A binder to the face of a β-sheet has to hold on to a shallow surface where greasy and aromatic side chains lie among charged ones, and it must pay for every polar group it takes out of water. Here that surface belongs to small ribosomal subunit protein bS6 from Katanobacteria, and the binder is an 82-residue miniprotein. All structures and binding outcomes below are computational predictions, not experimental measurements.

Target sequence: MKKYEIMTLTKGSLGEENAQKFSKQITQVITDLGGKIETNDFWGKRKLSYQIGQEKEGFYEVILFELDPEKINNLKSKLNTNDNLVRYLVTAKS

Starting binder: QEKLEELRDFIHEIILSAMDSGGEVESLSDLKGAANELMEEKGIPKDDLAYRLYQRAMKVLDSPDPSFAKLMEAVDEFAEQQ

Modelled complex:
Amino acid sequence: MKKYEIMTLTKGSLGEENAQKFSKQITQVITDLGGKIETNDFWGKRKLSYQIGQEKEGFYEVILFELDPEKINNLKSKLNTNDNLVRYLVTAKS
Amino acid sequence: QEKLEELRDFIHEIILSAMDSGGEVESLSDLKGAANELMEEKGIPKDDLAYRLYQRAMKVLDSPDPSFAKLMEAVDEFAEQQ
């Protein structure tokens, strides 16, 4: 398994409670693929530097996790179909 | 406190710009390109706090084991020095 970091940007219109529920769904997707969560750091709601769709704010979170490199595309595919996720960025740790 | 929030917002803008490049970013060092493009678009002077924060962030990205956590720690440390 390899270590990864993901930053997620979730719709601000969800509100904090639903954003935190969505955070748990993301960690569940990772563990369902056989990954392991090391840490997650919920940064909270921030104003976006520009509007994306109807969203002027979003919730940022950083998750440090381990996952088999073969499963990264599966993770991205699942994230790409989620309407609550405005953006995300997955990076490999060296 | 208010200055710290402004500095954090700047780092988030860099991250958002990287996300919007449509890129599959495979390592955190790939953010260096997006950060440079943002700095050029904004035309921020070298004596601006945002430019100095950008330089501090670039040092984190060039480090042996960069992470989002280290990046935010650098922002907090920079803000305490101001």
């Amino acid at each position: 398994m390899k270590k990864y970091e993901i930053m997620t940007l979730t719709k601000g219109s969800l509100g904090e409670e639903n954003a935190q529920k969505f955070s748990k769904q993301i960690t569940q997707v990772i563990t369902d693929l056989g990954g392991k969560i090391e840490t997650n750091d919920f940064w909270g709601k921030r104003k976006l530097s520009y509007q994306i769709g109807q969203e002027k704010e979003g919730f940022y979170e950083v998750i440090l996790f381990e996952l088999d490199p073969e499963k990264i595309n599966n993770l991205k595919s699942k994230l790409n179909t989620n309407d609550n996720l405005v953006r995300y960025l997955v990076t490999a740790k060296s | 406190q208010e200055k710290l929030e402004e500095l954090r917002d700047f780092i988030h803008e860099i991250i958002l710009s990287a996300m919007d490049s449509g890129g599959e970013v495979e390592s955190l060092s790939d953010l260096k390109g997006a950060a440079n493009e943002l700095m050029e678009e904004k035309g921020i002077p070298k004596d601006d706090l945002a430019y100095r924060l950008y330089q501090r962030a670039m040092k984190v990205l060039d480090s042996p084991d960069p992470s989002f956590a280290k990046l935010m720690e650098a922002v907090d440390e920079f803000a305490e020095q101001q």

The first mutant has tyrosine in place of Ser27, and it ranks better. The starting design cannot be placed on the target with confidence, whereas this one rests its new loop residue against the target's Ala92. The ring probably supplies a packing surface that serine lacks. Tyr27 is carried forward.

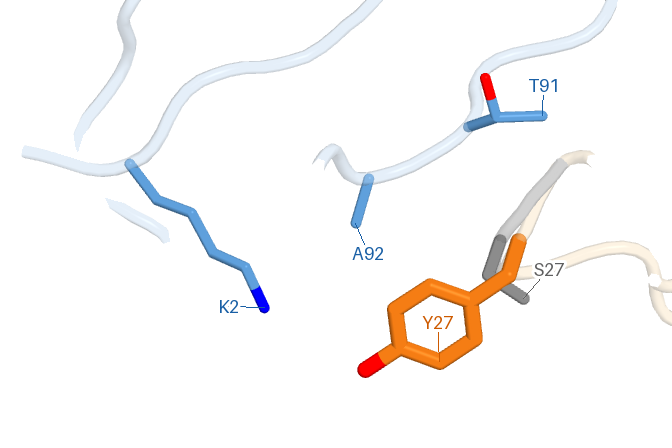
Tyrosine (orange, new) in place of Ser27 (gray, old), with target Lys2, Thr91 and Ala92 in blue. Only one of the repeated predictions is pictured each time, with dashes for its possible hydrogen bonds; the text counts only contacts that most of the models share.

With isoleucine in place of both Glu5 and Tyr27, the modelled interaction gets far weaker. Glu5, in helix 1, had formed a salt bridge with the target's Arg46, and Tyr27 had covered target Ala92. No reliable binding arrangement remains, and either loss could be responsible.

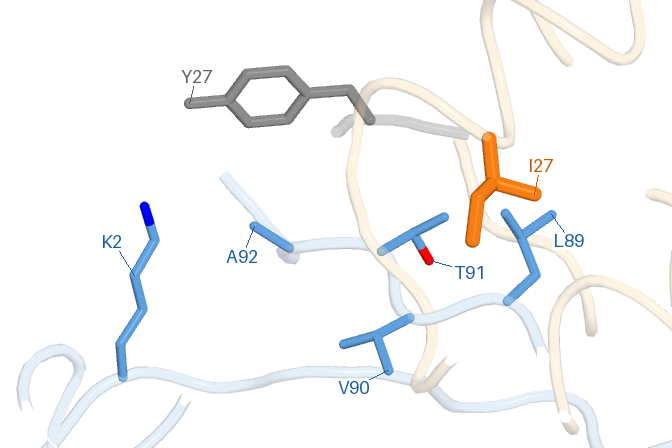
Isoleucine in place of Tyr27, overlaid on the earlier design's pose, with target Lys2 and Leu89 through Ala92.

Leucine in place of Glu13 is disfavored by the calculation. This helix 1 position now reaches target Tyr50 as well as Ser49, and binder Tyr27 and Phe68 pick up packing on target Ser94 and Ile6, respectively. However, binder Glu5 and Asp9 lose their salt bridges to target Arg46, and binder His12 leaves target Trp43. The added nonpolar contact apparently fails to repay those losses.

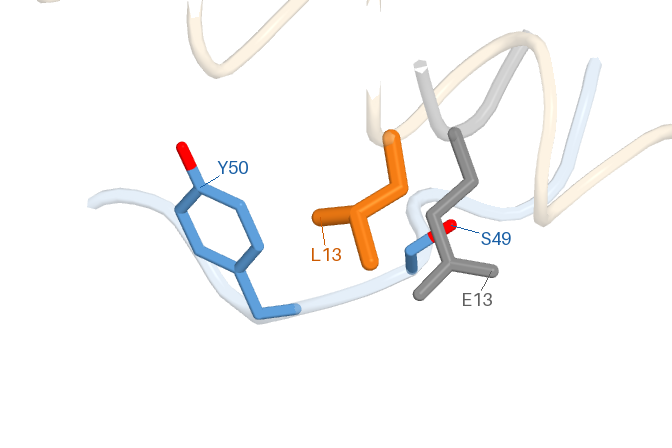
Leucine in place of Glu13, beside target Ser49 and Tyr50.

A mutant with aspartate in place of Glu5 and glutamine in place of Glu26 ranks worse. Loop residue 26 keeps its backbone hydrogen bond to target Ala92. Asp5, perhaps too short, no longer pairs with target Arg46, and the bridge from binder Asp9 goes too.

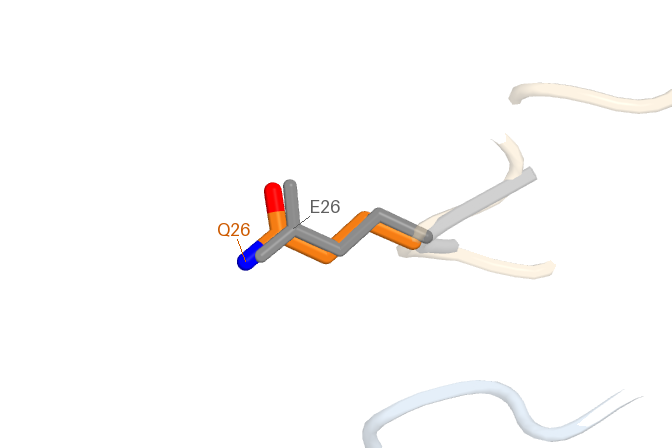
Glutamine in place of Glu26, with no target residue near enough to draw.

Glycine in place of Pro45, together with glutamine in place of Met58, makes the modelled interaction stronger. Neither position, one in a loop and one in helix 3, touches the target consistently before or after, so the contacts offer no explanation. Both substitutions join the best design so far.

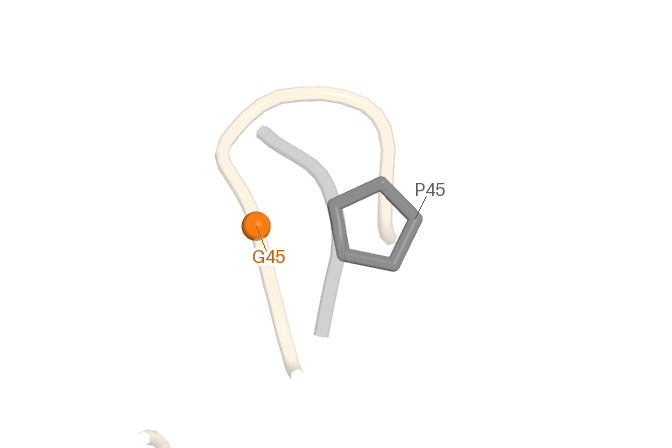
Glycine in place of Pro45, with the old binder overlaid on the new pose and no target residue close enough to show.

Serine in place of Glu26 is strongly disfavored. The backbone hydrogen bond to target Ala92 survives, yet binder Glu5 and Asp9 both disengage from target Arg46. The effect seems indirect, possibly through the loop's shape or the binder's reduced negative charge.

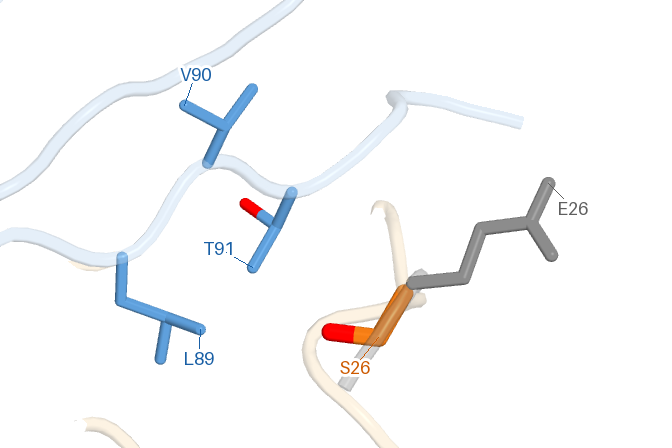
Serine in place of Glu26, near target Leu89, Val90 and Thr91.

Valine in place of Leu16 with tyrosine in place of Asp20 ranks far worse. Both helix 1 residues had lain against target Tyr50, and Asp20 had also hydrogen-bonded to it and formed a salt bridge with target Arg87. Now Val16 rests on Arg87, which Tyr20 only grazes. The binder's bridges to target Arg46 and its His12 contact with target Trp43 also vanish, suggesting that the helix sits differently.

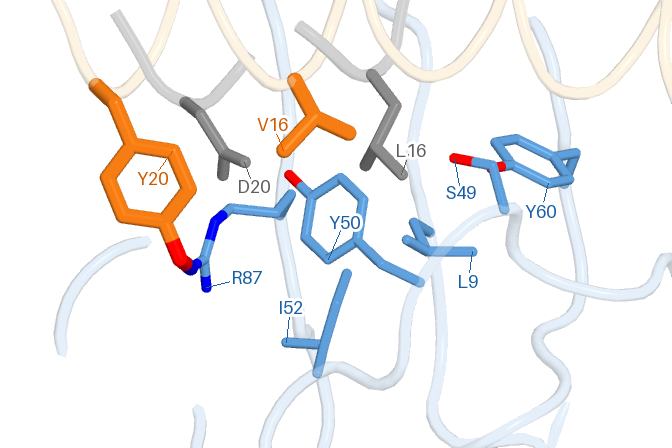
Valine in place of Leu16 and tyrosine in place of Asp20, with target residues including Tyr50, Ile52 and Arg87.

For methionine in place of Ala18 and alanine in place of Val25, the modelled interaction gets weaker. Met18 in helix 1 presses on target Leu89, which Ala18 only brushed, while loop residue 25 keeps touching it with a smaller side chain. Moving the bulk may spoil the fit, though the contacts show no clear cause.

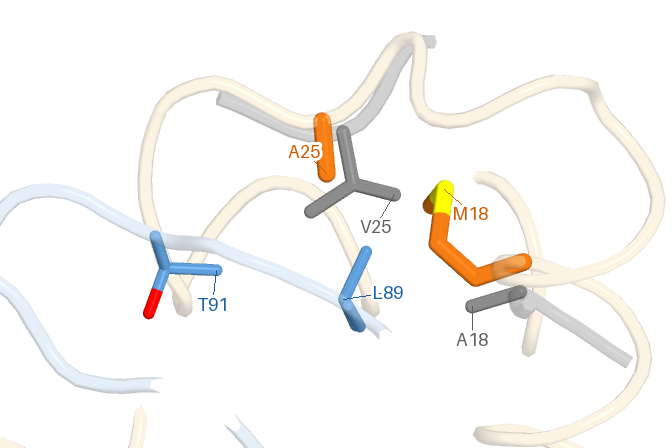
Methionine in place of Ala18 and alanine in place of Val25, by target Leu89 and Thr91.

Glutamine in place of Leu16, paired with glutamate in place of Ser67, is computed to be highly unfavorable. The binder's position becomes uncertain. Leu16 had packed on target Tyr50, while Ser67, in a loop, had skimmed the target's Glu5 and Lys93. A polar amide may suit that aromatic surface poorly, or the new acid may repel the target's glutamate.

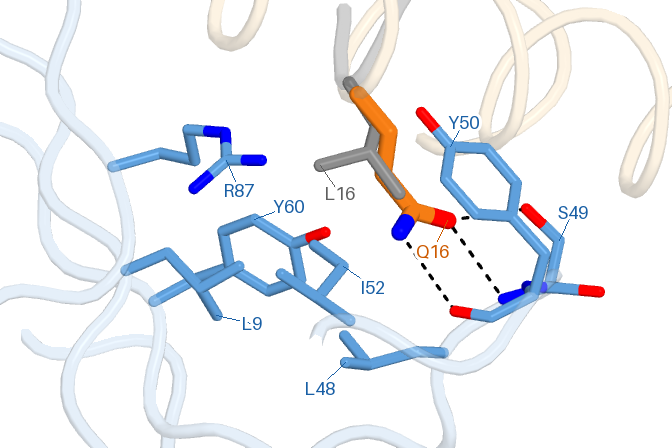
Glutamine in place of Leu16, among target residues including Leu9, Tyr50, Ile52 and Tyr60.

The mutant with valine in place of Asp9 and isoleucine in place of Tyr27 ranks far worse. It gives up a helix 1 acid paired with target Arg46 and a ring lying on target Ala92 and Ser94, and no dependable pose is found. As in the earlier Ile27 mutant, an acid and the ring are lost together, so their shares cannot be separated.

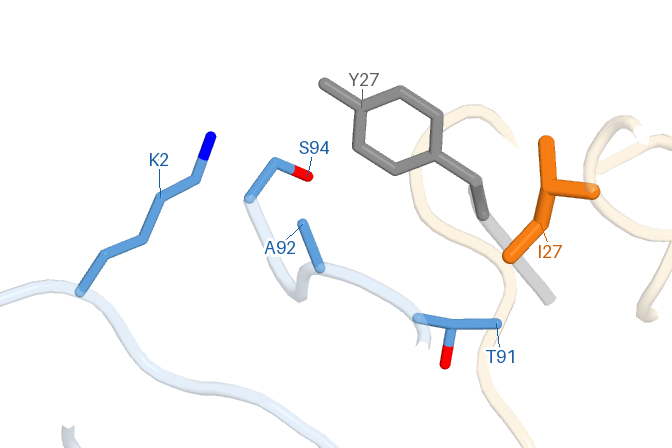
Isoleucine in place of Tyr27, with target Lys2, Thr91, Ala92 and Ser94.

Tyrosine in place of His12 is favored by the calculation. This helix 1 position still lies against target Trp43, Arg46 and Tyr60, and binder Phe68 gains contact with target Leu89. The larger ring plausibly fills the space among the aromatics and the arginine more fully. Tyr12 is kept.

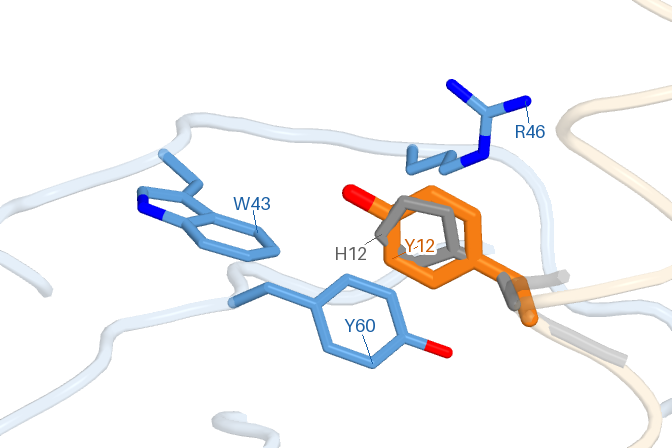
Tyrosine in place of His12, with target Trp43, Arg46 and Tyr60.

With phenylalanine in place of Met72 and glutamate in place of Gln81, both in helix 4, the modelled interaction gets stronger. Phe72 packs against target Trp43 as methionine did, and a rigid ring may complement the indole better. Residue 81 makes no lasting contact either way, but its new charge could contribute. The pair is carried forward.

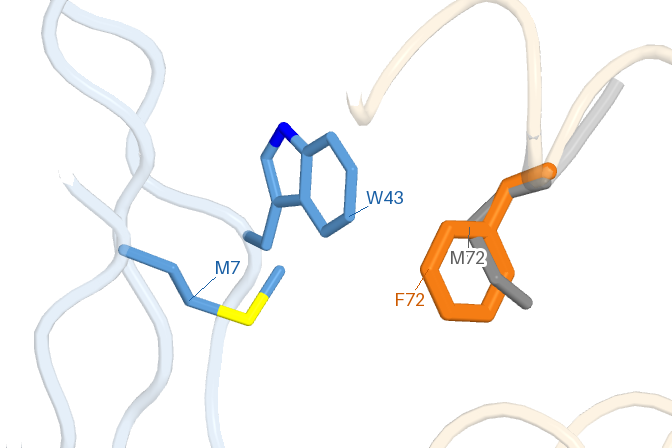
Phenylalanine in place of Met72, near target Met7 and Trp43.

Aspartate in place of Glu13 leaves the ranking about the same. Packing against target Ser49 gives way to a hydrogen bond with it, and the negative charge is preserved, apparently an even exchange. The best design so far retains Glu13.

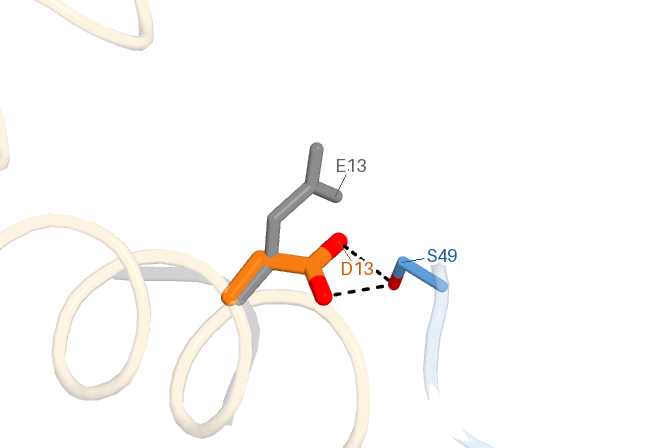
Aspartate in place of Glu13, next to target Ser49.

Isoleucine in place of Leu16 plus tyrosine in place of Ala69 is strongly disfavored. Tyr69, in helix 4, hydrogen-bonds to target Asp41 and packs on it and on Trp43, where alanine made only glancing contact. Meanwhile Ile16 keeps target Tyr50 but loses Ile52, and binder Asp20 stops packing on Tyr50. Isoleucine's branching near the backbone may fit badly, or the new ring may displace the binder.

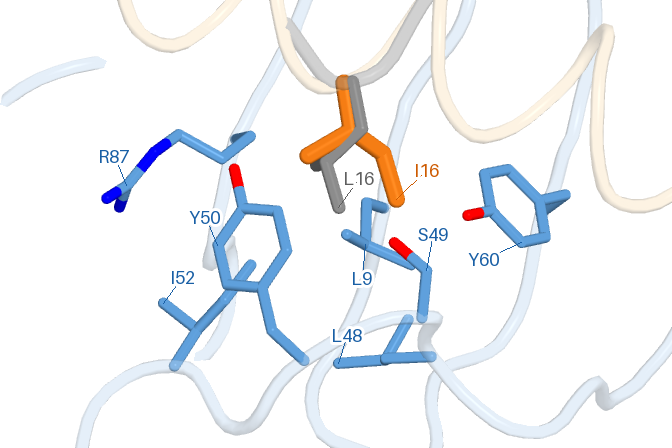
Isoleucine in place of Leu16, with target residues including Tyr50, Ile52 and Tyr60.

Proline in place of Leu28 and leucine in place of Pro66 make the modelled interaction much weaker. Residue 28, in helix 2, loses its light touch on target Thr91, while loop residue 66 keeps its backbone hydrogen bond to target Lys93. Binder Glu26 and Tyr27 release target Ala92, and binder Asp65 loses its salt bridge to Lys93. Since proline restricts the backbone, adding one and removing another may reshape these loops.

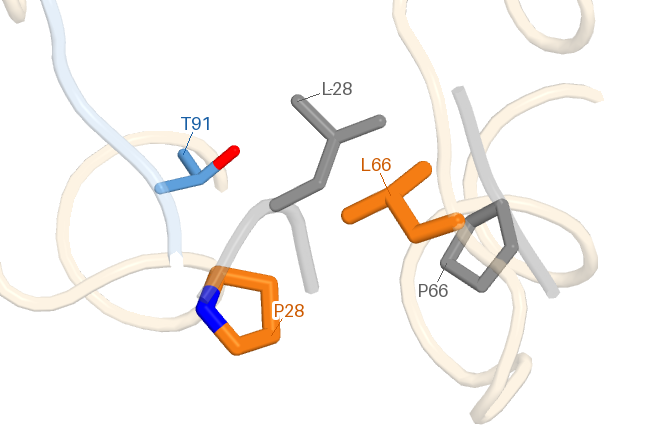
Proline in place of Leu28 and leucine in place of Pro66, with target Thr91.

Valine in place of Asp20 ranks worse. It is only faintly in contact with target Tyr50 and Arg87, and cannot offer the hydrogen bond or salt bridge that aspartate made. Made alone, this substitution supports a role for the carboxylate.

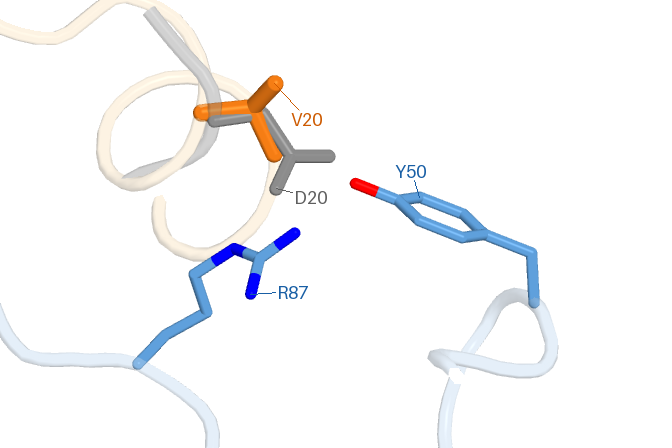
Valine in place of Asp20, with target Tyr50 and Arg87.

Threonine in place of Ile15 is computed to be very unfavorable. Isoleucine, in helix 1, had packed against target Met7, whereas threonine hardly reaches Met7 or Leu89. The smaller, polar side chain likely leaves this greasy patch underfilled.

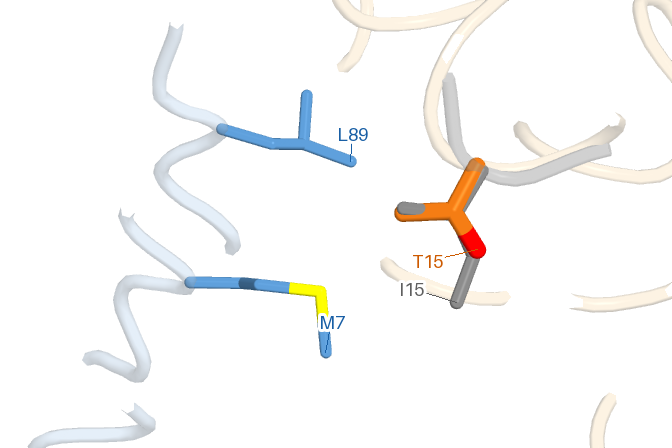
Threonine in place of Ile15, with target Met7 and Leu89.

A mutant with glutamate in place of Tyr12 and phenylalanine in place of Leu16 ranks far worse. Glu12 forms a salt bridge with target Arg46 and hydrogen bonds to Tyr60 and the Ser49 backbone, but abandons Trp43. Phe16 adds target Leu9 and Tyr60 to leucine's partners. Elsewhere, binder Asp9 takes over target Ser49 from Glu13, and binder Phe72 reaches target Met7 as Ile15 and Met19 leave it. The new contacts seem not to compensate for the lost nonpolar packing.

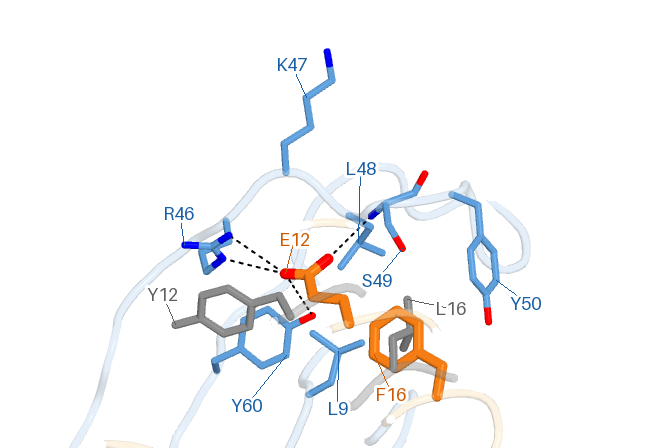
Glutamate in place of Tyr12 and phenylalanine in place of Leu16, with target residues including Leu9, Arg46, Ser49, Tyr50 and Tyr60.

The best design overall carries Tyr12, Tyr27, Gly45, Gln58, Phe72 and Glu81. It ranks far better than the start, and its interface is predicted with confidence.

Final binder: QEKLEELRDFIYEIILSAMDSGGEVEYLSDLKGAANELMEEKGIGKDDLAYRLYQRAQKVLDSPDPSFAKLFEAVDEFAEEQ

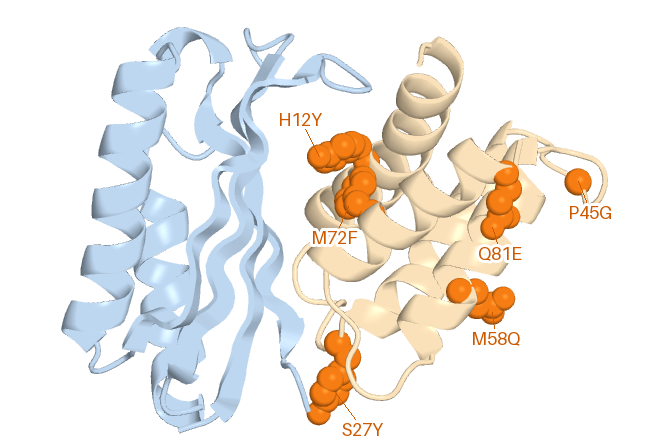
The final complex, with the target pale blue, the binder pale orange and the side chains that differ from the start as orange spheres.

The predictions favor a binder whose first helix has a nonpolar middle flanked by acids. In the middle, Tyr12 meets target Trp43, Arg46 and Tyr60, Ile15 and Met19 cover target Met7, and Leu16 fits against target Tyr50 and Ile52. On the flanks, Glu5 and Asp9 pair with target Arg46, despite the like charge of binder Arg8 nearby, and Asp20 engages target Tyr50 and Arg87. Position 13 accepts either acid.

Beyond that helix, the calculations favor keeping Val25 on target Leu89, Glu26 and the Tyr27 ring at target Ala92, and Asp65 and Pro66 at target Lys93. Binder Phe68 and Phe72 supply aromatic packing around target Trp43.

They disfavor nonpolar replacements for the interface acids, serine at 26 and a small polar residue at 15. Every mutant that replaces Leu16 also ranks far worse, though each includes another substitution. New contacts alone do not predict stronger binding here, especially when they cost the salt bridges to target Arg46 or the packing on target Met7.